The surface this binder covers is a helical face of a plasmid stabilization protein from Asticcacaulis. Leucine, valine and alanine side chains make up its nonpolar part, a run of glutamate and aspartate adds negative charge, and an arginine and a lysine lie toward the edges. The binder is a nanobody, a single antibody domain with three binding loops, CDR1 to CDR3, numbered here sequentially along the chain. Nothing is measured in a lab: every structure and outcome is a computed prediction.

The target sequence: MMVFITRQALADLEDIADFIAQDSPVQAVRFALELKGFCLGLGDRPRGYAQIEGLGEFRRAPYGNYSVFYRLAGADLRISRILHSARLVNADILTD

The starting nanobody: EVQLVESGGGLVQAGGSLRLSCVASGIEDRSPITAWYRQPPGNERDWVATILRRNTAYADSVKGRFTVSRDNAKNTLYLQMNSLEPEDTATYYCWDFLEDIWGQGTLVTVSS

Folding the sequences together gives this model.
Amino acid sequence: MMVFITRQALADLEDIADFIAQDSPVQAVRFALELKGFCLGLGDRPRGYAQIEGLGEFRRAPYGNYSVFYRLAGADLRISRILHSARLVNADILTD
Amino acid sequence: EVQLVESGGGLVQAGGSLRLSCVASGIEDRSPITAWYRQPPGNERDWVATILRRNTAYADSVKGRFTVSRDNAKNTLYLQMNSLEPEDTATYYCWDFLEDIWGQGTLVTVSS
């Protein structure tokens, strides 16, 4: 399945990188690339993670301390947000 | 279309300095995460330096000699290279994390 990372999700990656870079700029870039690669890899098993109850078609894939929120849109997998796993999530925060 | 164009390469003697530029076009604002890589003759691309919004990172081989900076008004990324060594001879590329695109490269040759 083709994976599209939205601009909001890319901005989330930038925020994550800046947060980690306060301690280690080298590890920040490494982690951001690994997390982006994880997102792109979701296309291999699009239904590997269950739909989130109460949040429509959105699914959540965990990666370390972060959650990747995505939905299936026709032939495409769209990464909507990448947020810290402790964050409370509703439909408004996940909209494109 | 988004394009990255490197410039500023050339021939320089060991101990010299060069400043490379990477101009982005087709983007309203340059990504906060951008990087410099280099490819020595006959070798693979090696990471050189990365700039984030608030932080920078450098490969151990260039720390203290190279400085990355950004001019947002000109949508341009810079690499200031000081105390150049023959081992710094390579084609230098800029890379944009968000668009996942590369420039065409600019050749730097450091003679002994």

At the start, CDR1 rests P32 and I33 against the target's E14. From CDR2, R53 forms salt bridges with the target's E14, D15 and D18, and R54 makes a backbone hydrogen bond to D18. The same loop sets T50 against target V29, L52 against A17, N55 against A21 and A57 against P25. From CDR3, W95 meets target L33, L98 meets L10, and F97 lies among L13, A32, L33 and K36. Each design is built on the current lead and compared with it, and this nanobody is the first lead.

Under R53I, the interface with the target is predicted to become weaker. The binder's arginine pairs its positive charge with the target's E14, D15 and D18, which isoleucine cannot do. The model places the mutant without confidence, so the lost charge pairing is a likely explanation only. R53 stays.

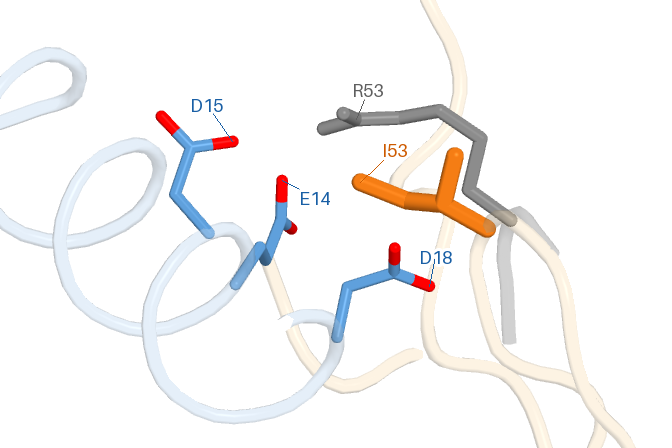
R53I near target E14, D15 and D18, with the old side chain in gray, the new one in orange and the target's residues in blue. Only one of the repeated predictions is pictured each time, with dashes for its possible hydrogen bonds; the discussion ignores those that don't recur across predictions.

Binding after L52S and L98Y is predicted to be weaker. Serine removes much of the CDR2 side chain that meets target A17, while tyrosine brings a wide ring to the CDR3 position beside target L10. No reliable arrangement emerges, and either mutation could be responsible. Both are dropped.

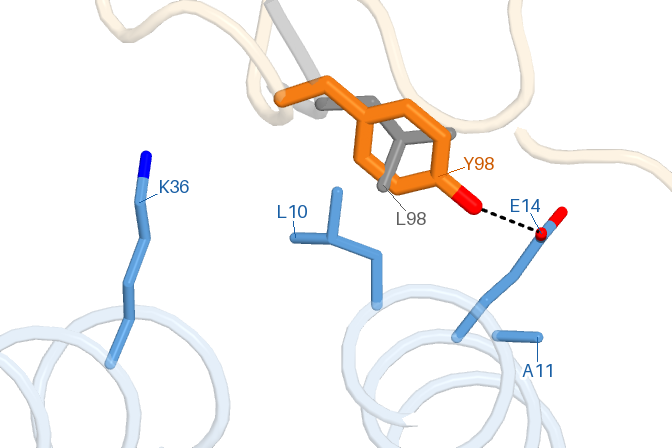
L98Y with target L10, A11, E14 and K36.

A change is made to the binder: D100Q. The predicted outcome is a decline. This CDR3 residue only grazes target K36, before and after, so the contacts do not explain the result. Perhaps the aspartate's negative charge helps near the lysine even without a salt bridge. It is retained.

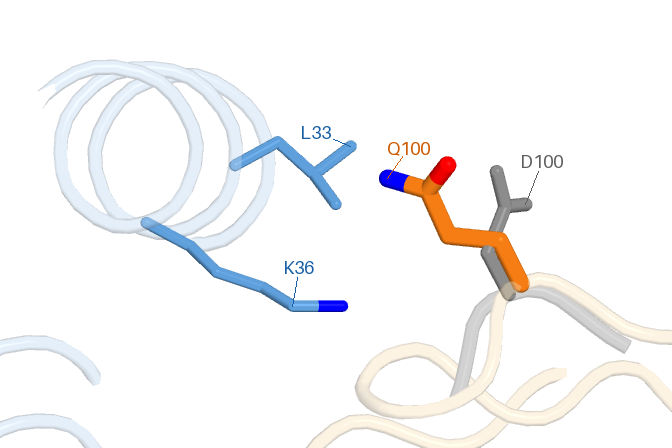
D100Q near target L33 and K36, with the old binder laid onto the new pose.

Under L52R and F97W, the modelled interface becomes much weaker. One mutation puts a long, charged side chain where leucine meets target A17. The other enlarges the ring lying among target L13, A32, L33 and K36. Crowding is plausible at either place, but the complex is too uncertain to tell, and the lead is unchanged.

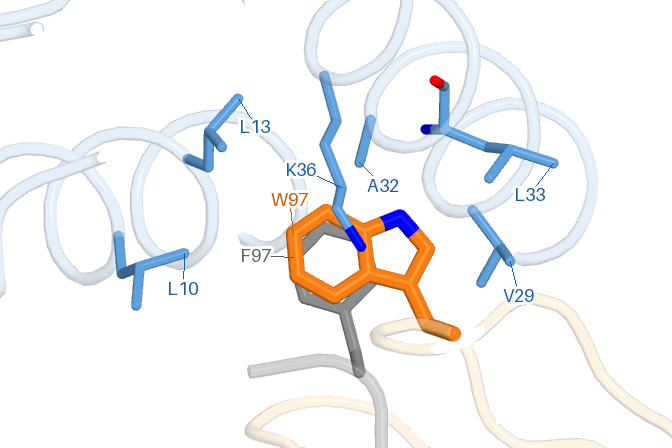
F97W with target L10, L13, V29, A32, L33 and K36.

Predicted binding after R53L and F97Y is weaker. Leucine removes the charge facing the target's acidic residues, and tyrosine adds a hydroxyl to the CDR3 ring. The mutant's placement is again unreliable. The decline resembles that with R53I, though this design alone cannot separate its mutations. Neither is kept.

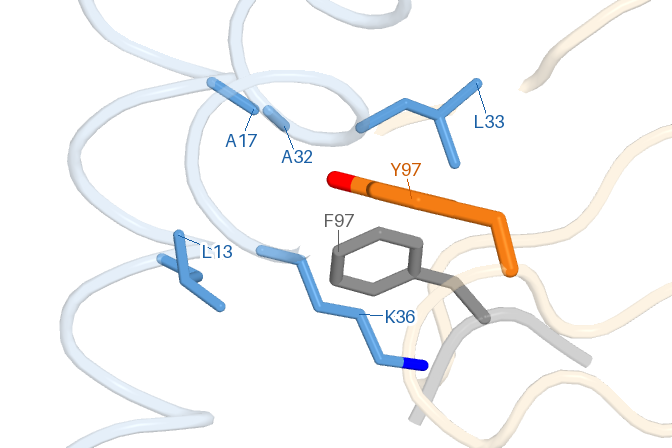
F97Y with target L13, A17, A32, L33 and K36.

The next mutation is T56M, and the predicted outcome is essentially no change. Threonine at this CDR2 position only brushes target P25, and the longer methionine does the same. Extra nonpolar surface presumably offers little when it finds nothing to cover. The lead stands.

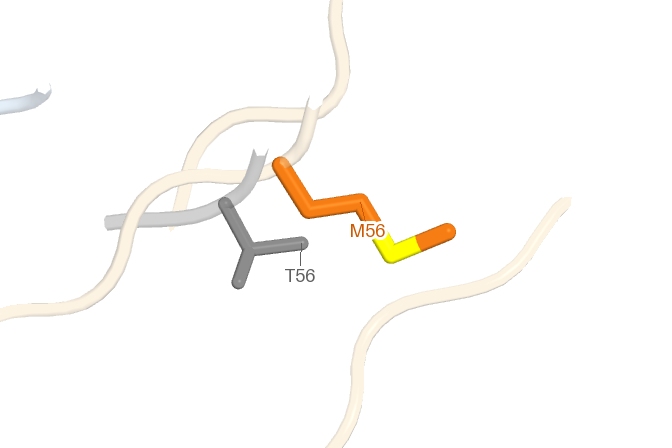
T56M, with no target residue close enough to be drawn.

Under F97R and L98K, the interface is expected to become much weaker. Neighboring CDR3 residues that cover nonpolar target surface, including L10, L13 and L33, both become positively charged, and the model finds no dependable fit. Burying charge among leucines and near the target's K36 would be costly, but we cannot apportion the loss. The pair is discarded.

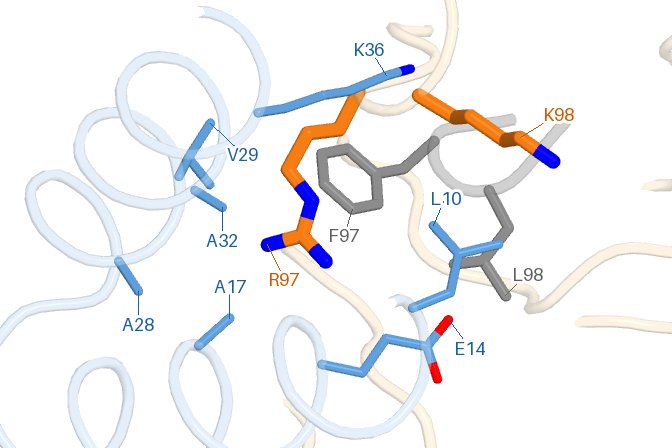
F97R and L98K with target residues including L10, E14, A32 and K36.

Binding after N55F and T56F is predicted to be stronger. Where the binder's asparagine touches just A21 on the target, F55 spreads across D18, A21, Q22 and P25. Binder R54 also gains a salt bridge with target D18, while L52 loses contact with target A17. F56 remains at the fringe of P25, which points toward the broad ring at 55, although the mutations arrive together. Both enter the current lead.

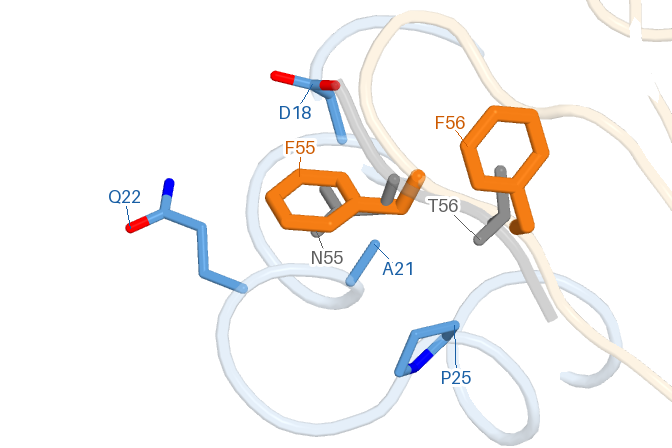
N55F and T56F with target D18, A21, Q22 and P25.

The binder now receives A57S, and the predicted outcome is a decline. In the current lead, this CDR2 alanine sits against target P25 and V26; serine keeps only P25. Binder T50 also loses target V29, and R54 loses its salt bridge, although R53 gains contact with target D18. A hydroxyl probably suits this nonpolar spot less well than a plain methyl group. Alanine stays.

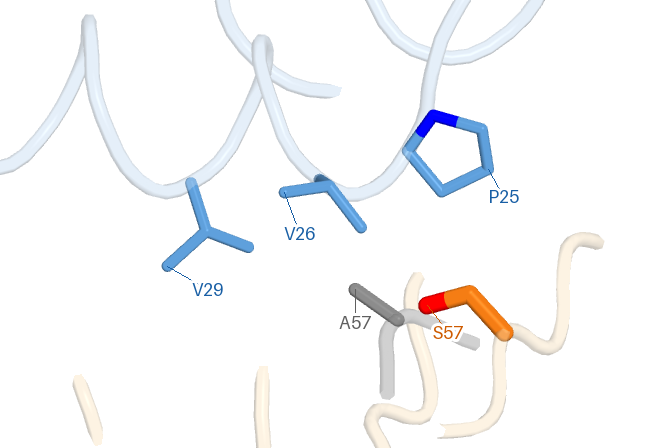
A57S with target P25, V26 and V29.

Under F55L, the predicted interface becomes much weaker. Leucine still touches target A21 and P25 but no longer reaches D18 or Q22. Both side chains are hydrophobic, so the difference likely lies in size and shape: a flat ring spans a stretch of helix that a shorter, branched chain cannot. F55 is retained.

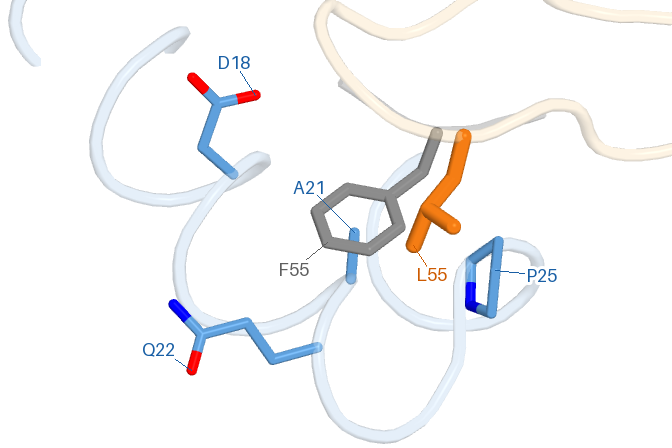
F55L with target D18, A21, Q22 and P25.

Modelled binding after P32Y is stronger. In the current lead, this CDR1 proline has no consistent contact with the target. Tyrosine lies against target E14 and makes a backbone hydrogen bond to it, and binder F97 gains contact with target L10. Proline lacks a backbone NH and restricts the loop, so the benefit may come from freeing the backbone as well as adding a ring. Y32 joins the lead.

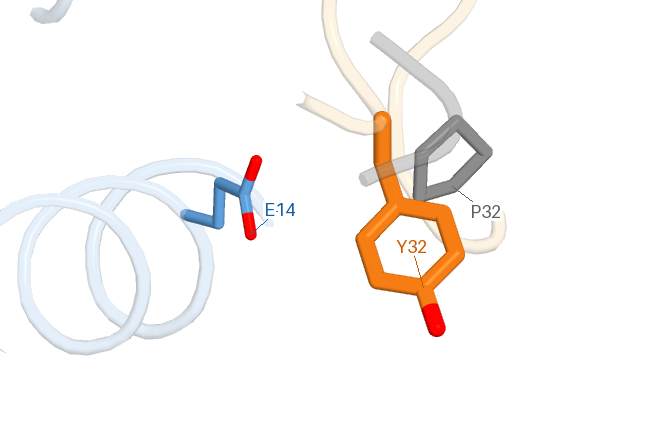
P32Y beside target E14.

A change is made in CDR2: F55H. The predicted outcome is a decline. Histidine keeps the contacts with target D18, A21 and Q22 and even adds a hydrogen bond to D18. Elsewhere, binder L52 regains target A17 and F97 loses target L10. The new bond apparently does not compensate for a smaller, more polar ring. Together with F55L, this suggests that a broad, nonpolar face matters here, and phenylalanine remains.

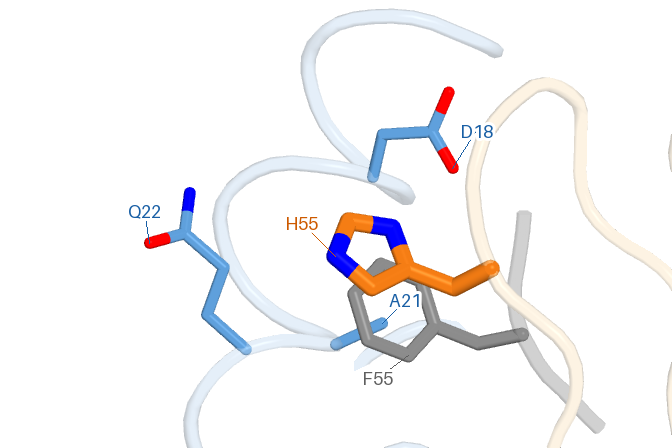
F55H with target D18, A21 and Q22.

Under L52I, the interface is predicted to become much weaker. The binder's leucine now rests against target V29, and isoleucine keeps that contact and adds A21. However, binder F55 loses target D18, and F97 trades target L10 for E14. Isoleucine branches closer to the backbone and may shift the loop, though these modest changes hardly account for so large a loss. Leucine stays.

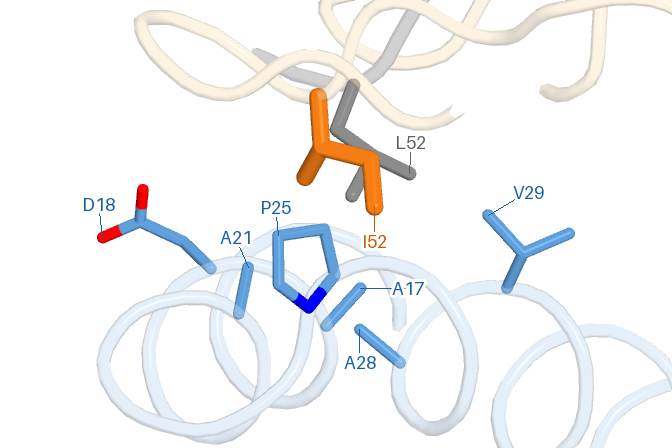
L52I with target residues including A17, A21, P25 and V29.

Binding after R53W is expected to be much weaker. In the current lead, the arginine forms salt bridges with target E14 and D15, and both touches D18 and makes a backbone hydrogen bond to it. Tryptophan holds no lasting contact, and binder F97 loses target L10. Every uncharged replacement here has accompanied a decline, suggesting that bulk cannot stand in for a positive charge. R53 is kept.

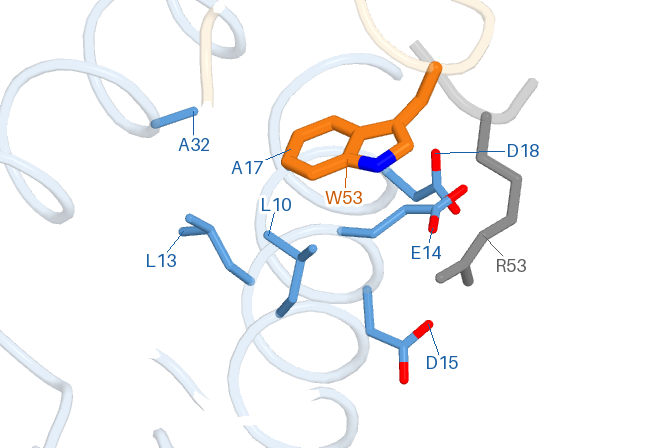
R53W with target residues including E14, D15 and D18.

The binder next receives D29F and L98R, and the predicted outcome is an improvement. In CDR1, D29 touches target R7, whereas F29 has no regular partner. In CDR3, arginine keeps leucine's contact with target L10 and adds contact and a salt bridge with E14. The backbone hydrogen bond from position 98 to target K36 disappears, as does F97's contact with L10. Arginine suits this boundary, with a hydrocarbon stem for the leucine and a charged tip for the glutamate. It is the likelier contributor, but neither mutation is tested alone. Both are carried forward.

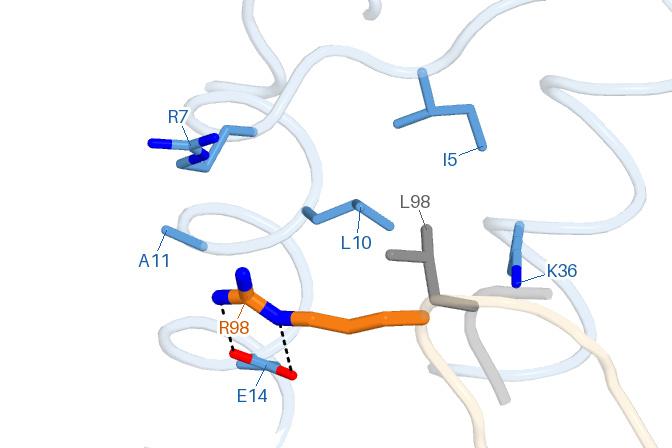
L98R with target residues including R7, L10, E14 and K36.

Under T50W and F55L, the modelled interface becomes much weaker. Tryptophan extends the CDR2 contact from target V29 to A32 and L33, while L55 touches only A21. Binder R53 gains salt bridges, but Y32, L52 and R54 lose interactions with target E14, V29 and D18, respectively. Since F55L alone already gives a large predicted loss, we learn little about tryptophan. Neither mutation is adopted.

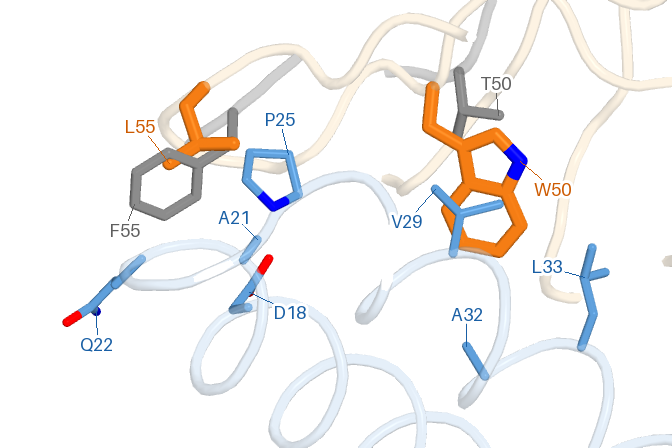
T50W and F55L with target D18, A21, Q22, P25, V29, A32 and L33.

Predicted binding after T50Y is about the same. Tyrosine meets target V29 just as threonine does. Around it, the binder's framework residue W47 moves from target V29 to V26, and A57 loses V26. Binder R98 gains a backbone hydrogen bond to target K36, while R54 loses its own to D18. The larger ring seems to redistribute contacts without net benefit, so T50 remains.

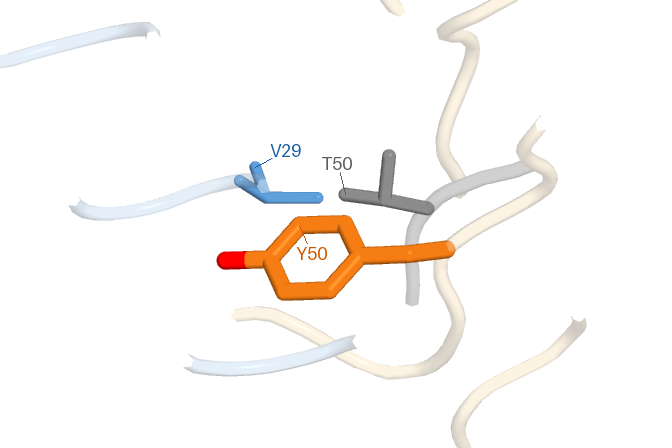
T50Y beside target V29.

A change is made in CDR3: F97Y. The predicted outcome is no appreciable change. Tyrosine preserves the contacts with target L13, A32, L33 and K36, including the backbone hydrogen bond to K36. It also touches E14 and hydrogen bonds to the backbone of A32. That new bond may merely repay the cost of taking a hydroxyl out of water. This tolerance suggests that R53L drove the earlier decline when paired with F97Y, though the lead differed then. F97 stays.

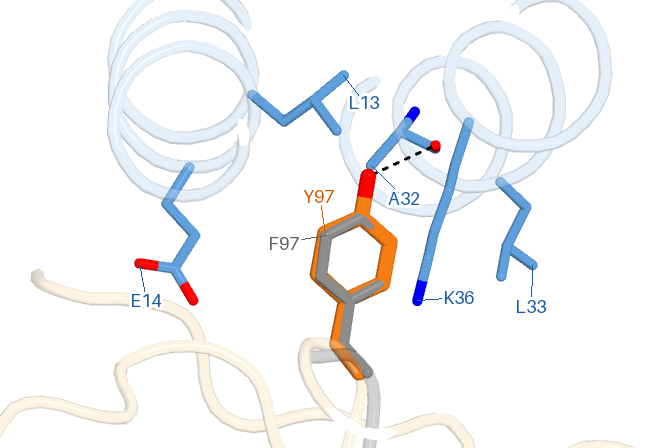
F97Y with target L13, E14, A32, L33 and K36.

Under L52Q and F56W, the interface is predicted to become much weaker. Glutamine gives up the leucine's contacts with target P25 and V29 for hydrogen bonds to D18 and the backbone of E14. Binder R54 loses its backbone bond to target D18, and F55 trades target Q22 for V29. W56, like phenylalanine, only skims target P25. Position 52 is therefore the likelier cause, given its sensitivity even to isoleucine, but the pairing leaves this unproven. Both are dropped.

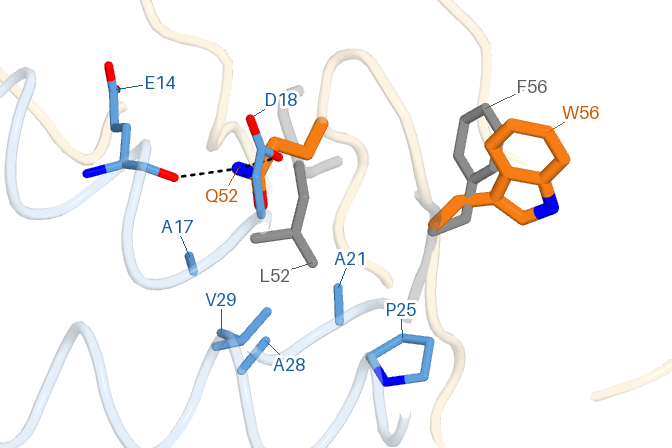
L52Q and F56W with target residues including E14, D18, P25 and V29.

The best design overall carries D29F, P32Y, N55F, T56F and L98R. Its interface is modelled with confidence, and its predicted binding is much stronger than that of the starting nanobody.

The final sequence: EVQLVESGGGLVQAGGSLRLSCVASGIEFRSYITAWYRQPPGNERDWVATILRRFFAYADSVKGRFTVSRDNAKNTLYLQMNSLEPEDTATYYCWDFREDIWGQGTLVTVSS

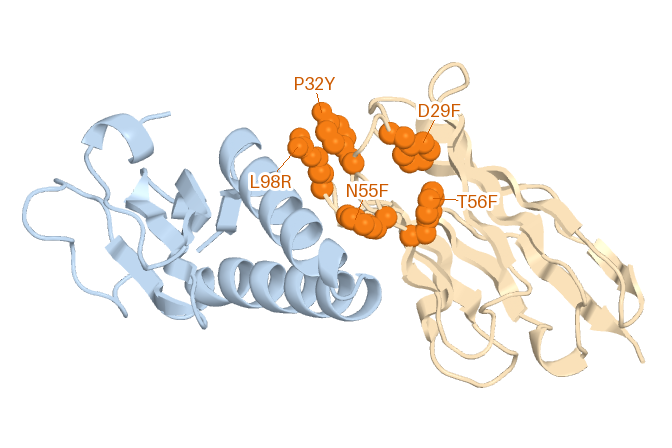
The whole final complex, with the target in pale blue, the binder in pale orange and the side chains that differ from the start as orange spheres.

On this target, the predictions favor positive charge at the acidic patch and well-fitted nonpolar side chains around it. The binder's R53 pairs with target D15, R54 with D18, and R98 with E14, which Y32 and I33 also cover. Binder position 55 favors phenylalanine across target D18, A21 and Q22. Position 97 accepts phenylalanine or tyrosine among target L13, A32, L33 and K36, with W95 alongside. Near target P25, V26 and V29, the binder does best with leucine at 52 and alanine at 57. Position 50 tolerates threonine or tyrosine, and position 56 hardly engages the target.

The predictions argue against uncharged replacements for binder R53, smaller or more polar residues at 55, serine at 57, glutamine at 100 and even a conservative change at 52. Tryptophan and arginine at 97 are also suspect, though each appears only with another mutation. An added hydrogen bond or a longer list of contacts is not enough by itself: the favored side chains match both the shape and the charge of the surface beneath them.